The starting design was a 79-residue minibinder that lay with its second and third helices against a largely helical site on the target, a Nif11 domain-containing protein from Nostocaceae.

Target sequence: MQRKFLTTAAEKEKIFHTQLVKYGVEYEKAAKAAKILASGKPDEQLTDEEIQLVTEVCRDWSVQNKRYKRLSSLVM

Starting binder sequence: SLLMRVLKRIRRSLRRIARRSSSALDAYEAGFNLLENTVSELYKEYPDEGIEEIITKIVRIGFKLIGKVLDEFAEEEEN

The predicted pose of the binder on its target:
């Protein structure tokens, strides 16, 4: 019997933070970005500084992801 | 546009993940794996320098979609 999951905003924030740090995003930057990402706020509600922070963090994550996934074409 | 097509595909796949998954942790893991594979495929298909900005937007929105879509289906499935 499968129970569908229930995820609070605080839980989402923690999950997102863990994912960001996993690929080497700096701890404090990742914490700030995770809070913003978990909030679900559209870009129009974010300051330019918040957008820049989240963008930098997502770029770092994608670059590290690219390094780990370089061999993925061999699996397909 | 490429951005919108990719995001639409991610949203559809996340709905499928929510239906298939037996726990929240499994669903989030599958969702991030989908996002990771999407990024890898885009870098491979579009090796141009301009793709990084698009991929960064996809990642940013993808994190938000993972949280939103999985919560949406968890509530409705519980009924």
């Amino acid at each position: 019997m499968q129970r569908k999951f229930l995820t609070t905003a605080a839980e989402k924030e923690k999950i997102f933070h863990t994912q960001l740090v996993k690929y080497g995003v700096e701890y404090e930057k990742a914490a700030k970005a995770a809070k913003i990402l978990a909030s679900g706020k559209p870009d129009e509600q974010l300051t330019d500084e918040e957008i820049q922070l989240v963008t930098e963090v997502c770029r770092d994550w994608s670059v590290q992801n690219k390094r780990y996934k370089r061999l993925s074409s061999l699996v397909m | 546009s490429l951005l919108m097509r990719v995001l639409k595909r991610i949203r559809r796949s996340l709905r499928r993940i929510a239906r298939r998954s037996s726990s929240a942790l499994d669903a989030y893991e599958a969702g991030f794996n989908l996002l990771e594979n999407t990024v890898s495929e885009l870098y491979k298909e579009y090796p141009d320098e301009g793709i990084e900005e698009i991929i960064t937007k996809i990642v940013r929105i993808g994190f938000k979609l993972i949280g939103k879509v999985l919560d949406e289906f968890a509530e409705e499935e519980e009924n």

On binder helix 2, Phe32, Leu35 and Glu36 covered the target's Phe16, Gln19, Tyr23 and Trp61. On helix 3, Phe63 sat among the target's Phe16, Gln19, Leu20, Leu37 and Trp61, with salt bridges on either side. Every verdict on binding here, like every structure, came from computation and not from measurement. Each mutant was built on, and compared with, the best design so far, called the incumbent.

One would expect the mutant with asparagine in place of Ser21 and isoleucine in place of Thr56 to bind about as tightly as the starting design, which stayed the incumbent. In the binder's loop, Asn21 kept the backbone hydrogen bond to target Lys4. On helix 3, Ile56 retained target Arg59 but lost Thr55 and Cys58. Binder Glu52 lost its salt bridge while Glu36 gained a hydrogen bond, perhaps in compensation.

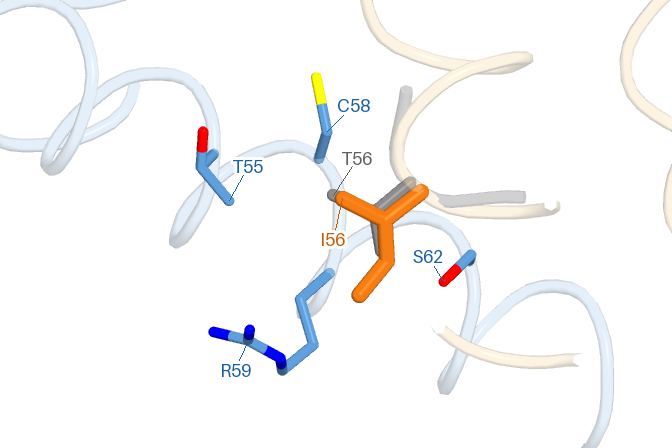
Isoleucine (orange) in place of Thr56 (gray), with target Thr55, Cys58, Arg59 and Ser62 (blue). Only one of the repeated predictions is pictured each time, with dashes for its possible hydrogen bonds; the text counts only contacts that most of the models share.

For threonine in place of Val39 with tyrosine in place of Gly67, the forecast was worse binding. Thr39 traded contact with target Ser62 for a hydrogen bond to Asn65, and Tyr67 reached target Lys12, Ala38 and Gly40, where glycine had made little contact. Packing lost by binder Tyr28, Glu36 and Glu52 may have outweighed these additions.

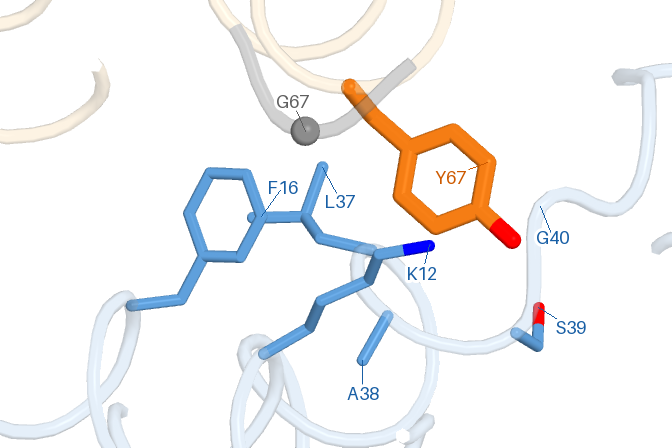
Tyrosine in place of Gly67, with target Lys12, Phe16, Ala38 and Gly40.

Alanine in place of Ile55 produced roughly equivalent predicted binding and was not kept. Either side chain only grazed target Ser62 from helix 3, suggesting a peripheral position, although binder Tyr43 gained a hydrogen bond to that serine.

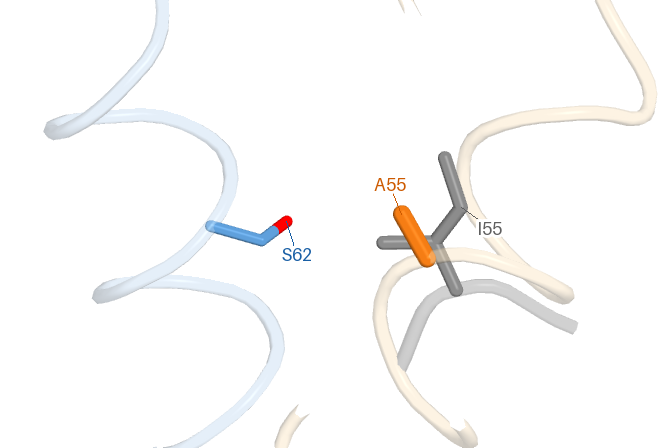
Alanine in place of Ile55, with target Ser62.

The mutant with isoleucine in place of Arg60 was expected to bind more tightly, and became the incumbent. This helix 3 position gave up its salt bridge to target Asp43, kept Val54 and Cys58, and added Thr55. A compact, branched hydrocarbon plausibly suited that fairly nonpolar patch better than a long, charged chain.

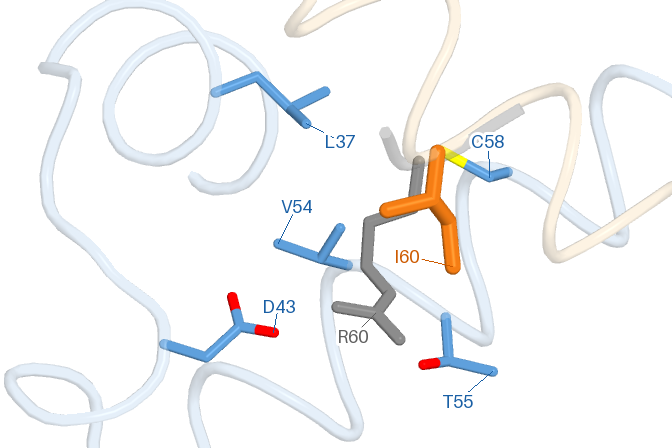
Isoleucine in place of Arg60, with target Asp43, Val54, Thr55 and Cys58.

With alanine in place of both Val59 and Glu78, the prediction was better binding, and both were carried forward. Ala59 stayed against target Trp61 but left Cys58, and Ala78 lost the glutamate's hydrogen bond to target Gln2. Binder Glu36 gained one to target Gln19. The helices may have settled more favorably, but neither substitution was tested alone.

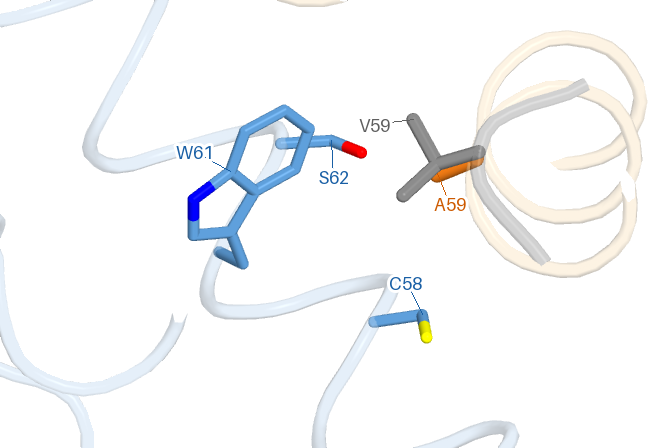
Alanine in place of Val59, with target Cys58, Trp61 and Ser62.

Methionine in place of Phe63 with glutamine in place of Glu75 produced looser modelled binding. Met63 kept target Leu20, Leu37 and Trp61 and added Cys58, but no longer reached Phe16 or Gln19. Binder position 75 had hardly engaged the target, so the lost aromatic ring was the likelier cause.

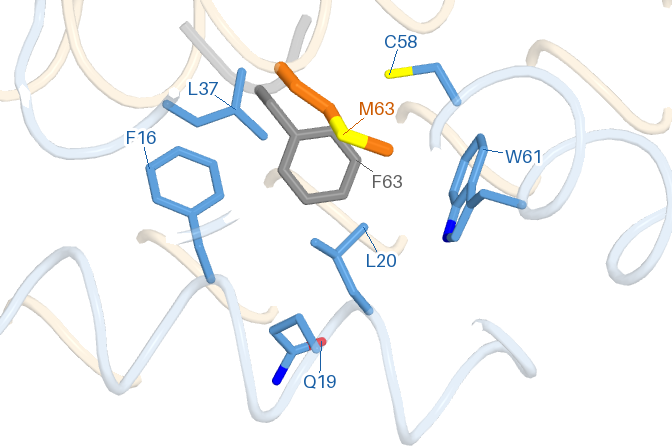
Methionine in place of Phe63, with target Phe16, Gln19, Leu20, Leu37 and Trp61.

One would expect asparagine in place of Tyr43 with glutamine in place of Ala59 to weaken binding greatly. The helix 2 tyrosine had rested against target Ser62 and Lys66, whereas the shorter asparagine only brushed Lys66. Gln59 left target Trp61 for Cys58 and a hydrogen bond to Ser62. Binder Glu36 also lost polar links to target Gln19, Asn65 and Lys69, suggesting a wider disturbance.

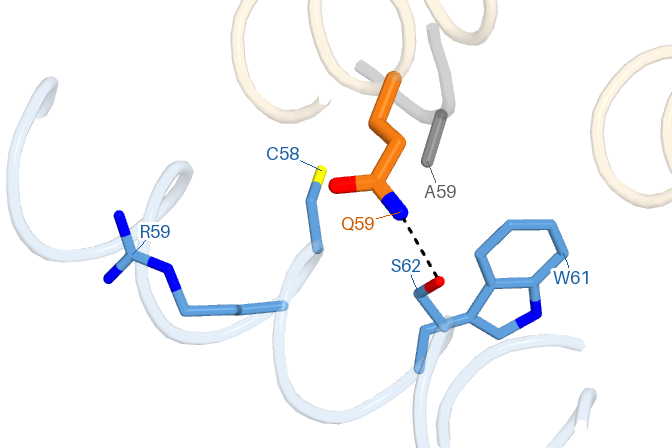
Glutamine in place of Ala59, with target Cys58, Trp61 and Ser62.

For alanine in place of both Ile55 and Glu75, the forecast was better binding, and this mutant became the incumbent. The two positions remained at the fringe, near target Ser62 and Arg3 respectively. Binder Tyr43 gained a hydrogen bond to target Ser62, and binder Glu52 reached target Val63. Both gains had appeared without benefit when Ala55 was tried alone in the starting design, so the contacts did not fully explain the result.

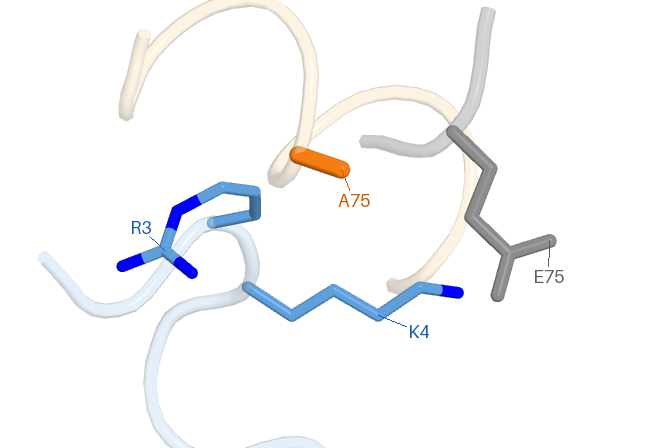
Alanine in place of Glu75, with the old binder laid onto the new pose beside target Arg3 and Lys4.

Aspartate in place of Glu36 with serine in place of Asn79 produced far looser predicted binding. The binder's last residue had no lasting target contact in either form. Asp36 kept the salt bridge to target Lys22 but lost the one to Lys69 and the hydrogen bond to Gln19. Being one carbon shorter, it probably could not span this polar cluster.

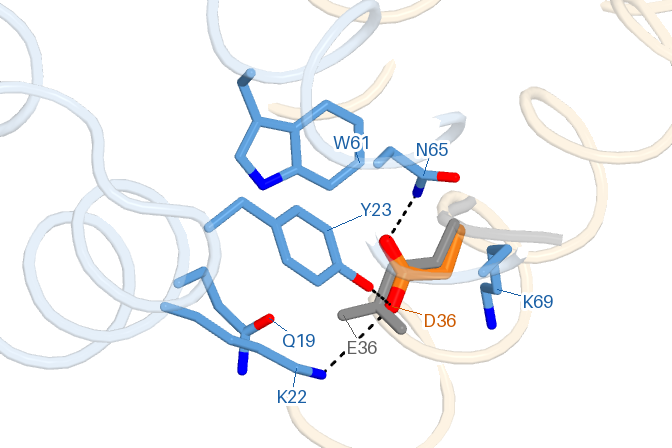
Aspartate in place of Glu36, with target Gln19, Lys22, Tyr23, Asn65 and Lys69.

The mutant with tyrosine in place of Asp71 and phenylalanine in place of Ala74 was expected to bind much more weakly. Late in helix 3, Tyr71 forfeited the salt bridge to target Lys12 and merely skimmed Thr7, while Phe74 met target Phe5 as alanine had. Lost charge pairing, added bulk or both could have been responsible.

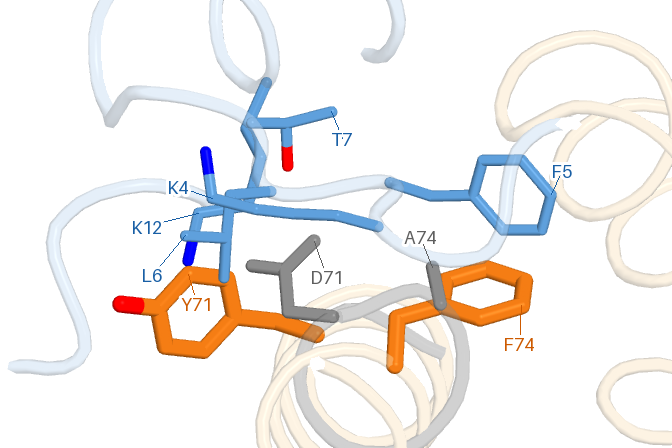
Tyrosine in place of Asp71 and phenylalanine in place of Ala74, with target Phe5, Thr7 and Lys12.

With glutamate in place of Ala24 and methionine in place of Ile60, the prediction was worse binding. Glu24, on helix 2, kept target Phe5 and added hydrogen bonding to Thr7, while Met60 touched the same residues as isoleucine. The contacts offered no clear reason for the decline.

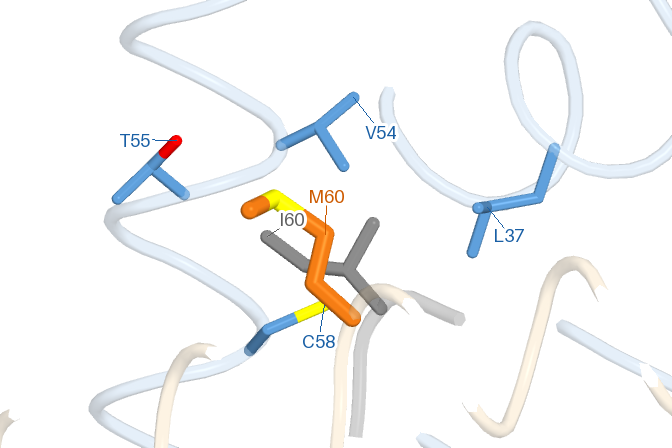
Methionine in place of Ile60, with target Val54, Thr55 and Cys58.

Tyrosine in place of Ile60 produced looser computed binding. It hydrogen-bonded to target Asp43 but lost Thr55, and binder Lys64 lost contact with target Leu37. As with arginine, reaching Asp43 seemed less useful than a close nonpolar fit.

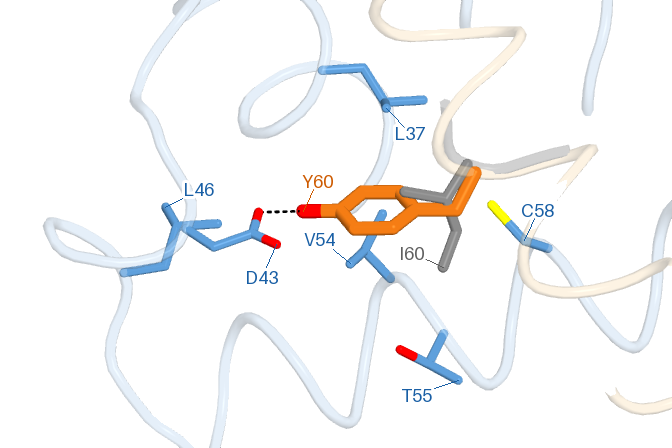
Tyrosine in place of Ile60, with target Leu37, Asp43, Val54, Thr55 and Cys58.

One would expect the mutant with aspartate in place of Glu36 and serine in place of Phe63 to bind more weakly. Asp36 made no salt bridge to target Lys22 or Lys69, and small, polar Ser63 retained only target Leu37, probably leaving the hydrophobic pocket underfilled. New contacts along binder helix 2 may have softened the loss.

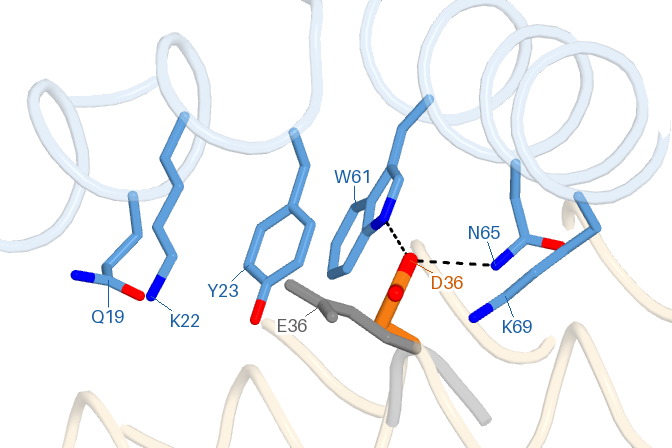
Aspartate in place of Glu36, with target Lys22, Tyr23, Trp61, Asn65 and Lys69.

For isoleucine in place of Val39 with methionine in place of Glu77, the forecast was worse binding. The larger Ile39 touched target Trp61 as well as Ser62, and Met77 only skirted target Gln2 and Lys4. Binder Tyr43 lost its hydrogen bond to target Ser62, possibly through crowding.

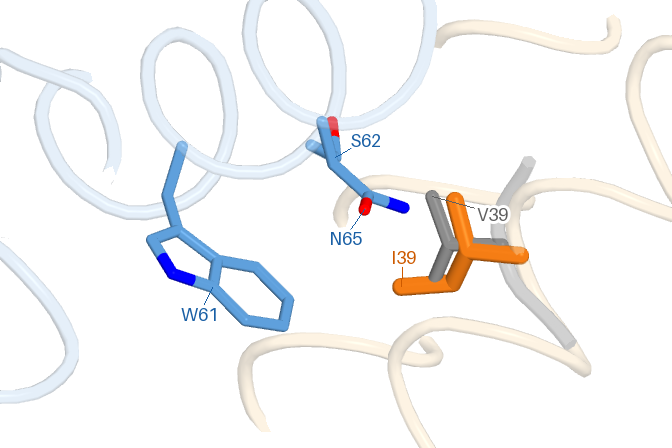
Isoleucine in place of Val39, with target Trp61, Ser62 and Asn65.

Valine in place of Phe32 with asparagine in place of Glu52 produced looser predicted binding. Val32 still met target Phe16 and Gln19 and added Ile15. Neutral Asn52 let go of target Arg59 and Val63, so either the missing salt bridge or the missing ring could have mattered.

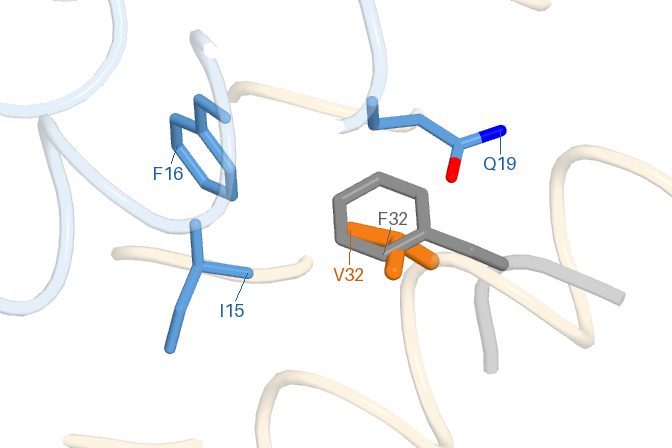
Valine in place of Phe32, with target Ile15, Phe16 and Gln19.

The mutant with only leucine in place of Phe32 was expected to bind more weakly. Its target partners, Phe16 and Gln19, were unchanged, which suggested that a flat aromatic face fitted them better than an aliphatic chain.

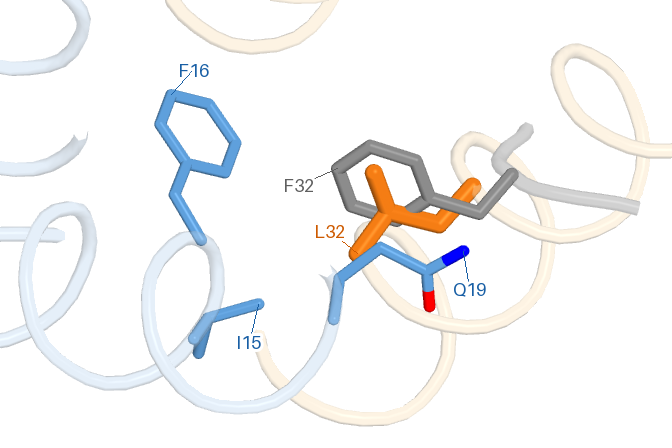
Leucine in place of Phe32, with target Ile15, Phe16 and Gln19.

With glutamine in place of Tyr28 and valine in place of Phe73, the prediction was little change, and the incumbent stood. Gln28 preserved the contact with target Ile15, and binder position 73 stayed out of the interface, so neither ring appeared essential.

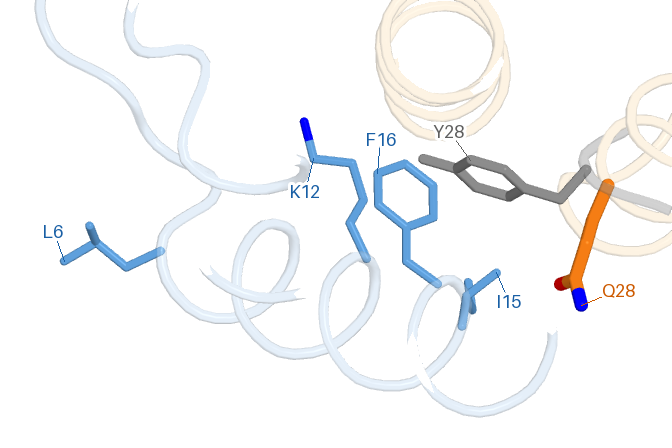
Glutamine in place of Tyr28, with target Lys12, Ile15 and Phe16.

The best design overall carried isoleucine in place of Arg60 and alanine in place of Ile55, Val59, Glu75 and Glu78. It was predicted to bind far better than the starting design, through a confidently modelled interface.

Final binder sequence: SLLMRVLKRIRRSLRRIARRSSSALDAYEAGFNLLENTVSELYKEYPDEGIEEIATKIAIIGFKLIGKVLDEFAAEEAN

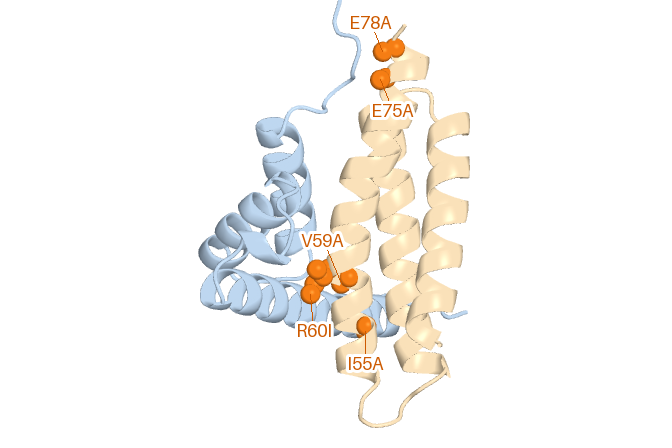
The final complex, with the target pale blue, the binder pale orange and the side chains that differ from the start as orange spheres.

Taken together, the predictions favored an aromatic center, with binder Phe32 against target Phe16 and Gln19, and binder Phe63 in the pocket lined by target Phe16, Leu20, Leu37 and Trp61. Beside it they favored compact nonpolar residues: Ile60 on target Val54, Thr55 and Cys58, Ala59 on target Trp61, and Val39 by target Ser62. Around these they favored a full-length glutamate at 36 reaching target Lys22 and Lys69, acids at 52 and 71 facing target Arg59 and Lys12, and tyrosine at 43 along target Ser62 and Lys66. Only the preferences at 32 and 60 were isolated by single substitutions, and the rest were inferred from pairs. The predictions argued against shrinking the central rings, shortening or neutralizing those acids, and giving up a close nonpolar fit for an extra hydrogen bond.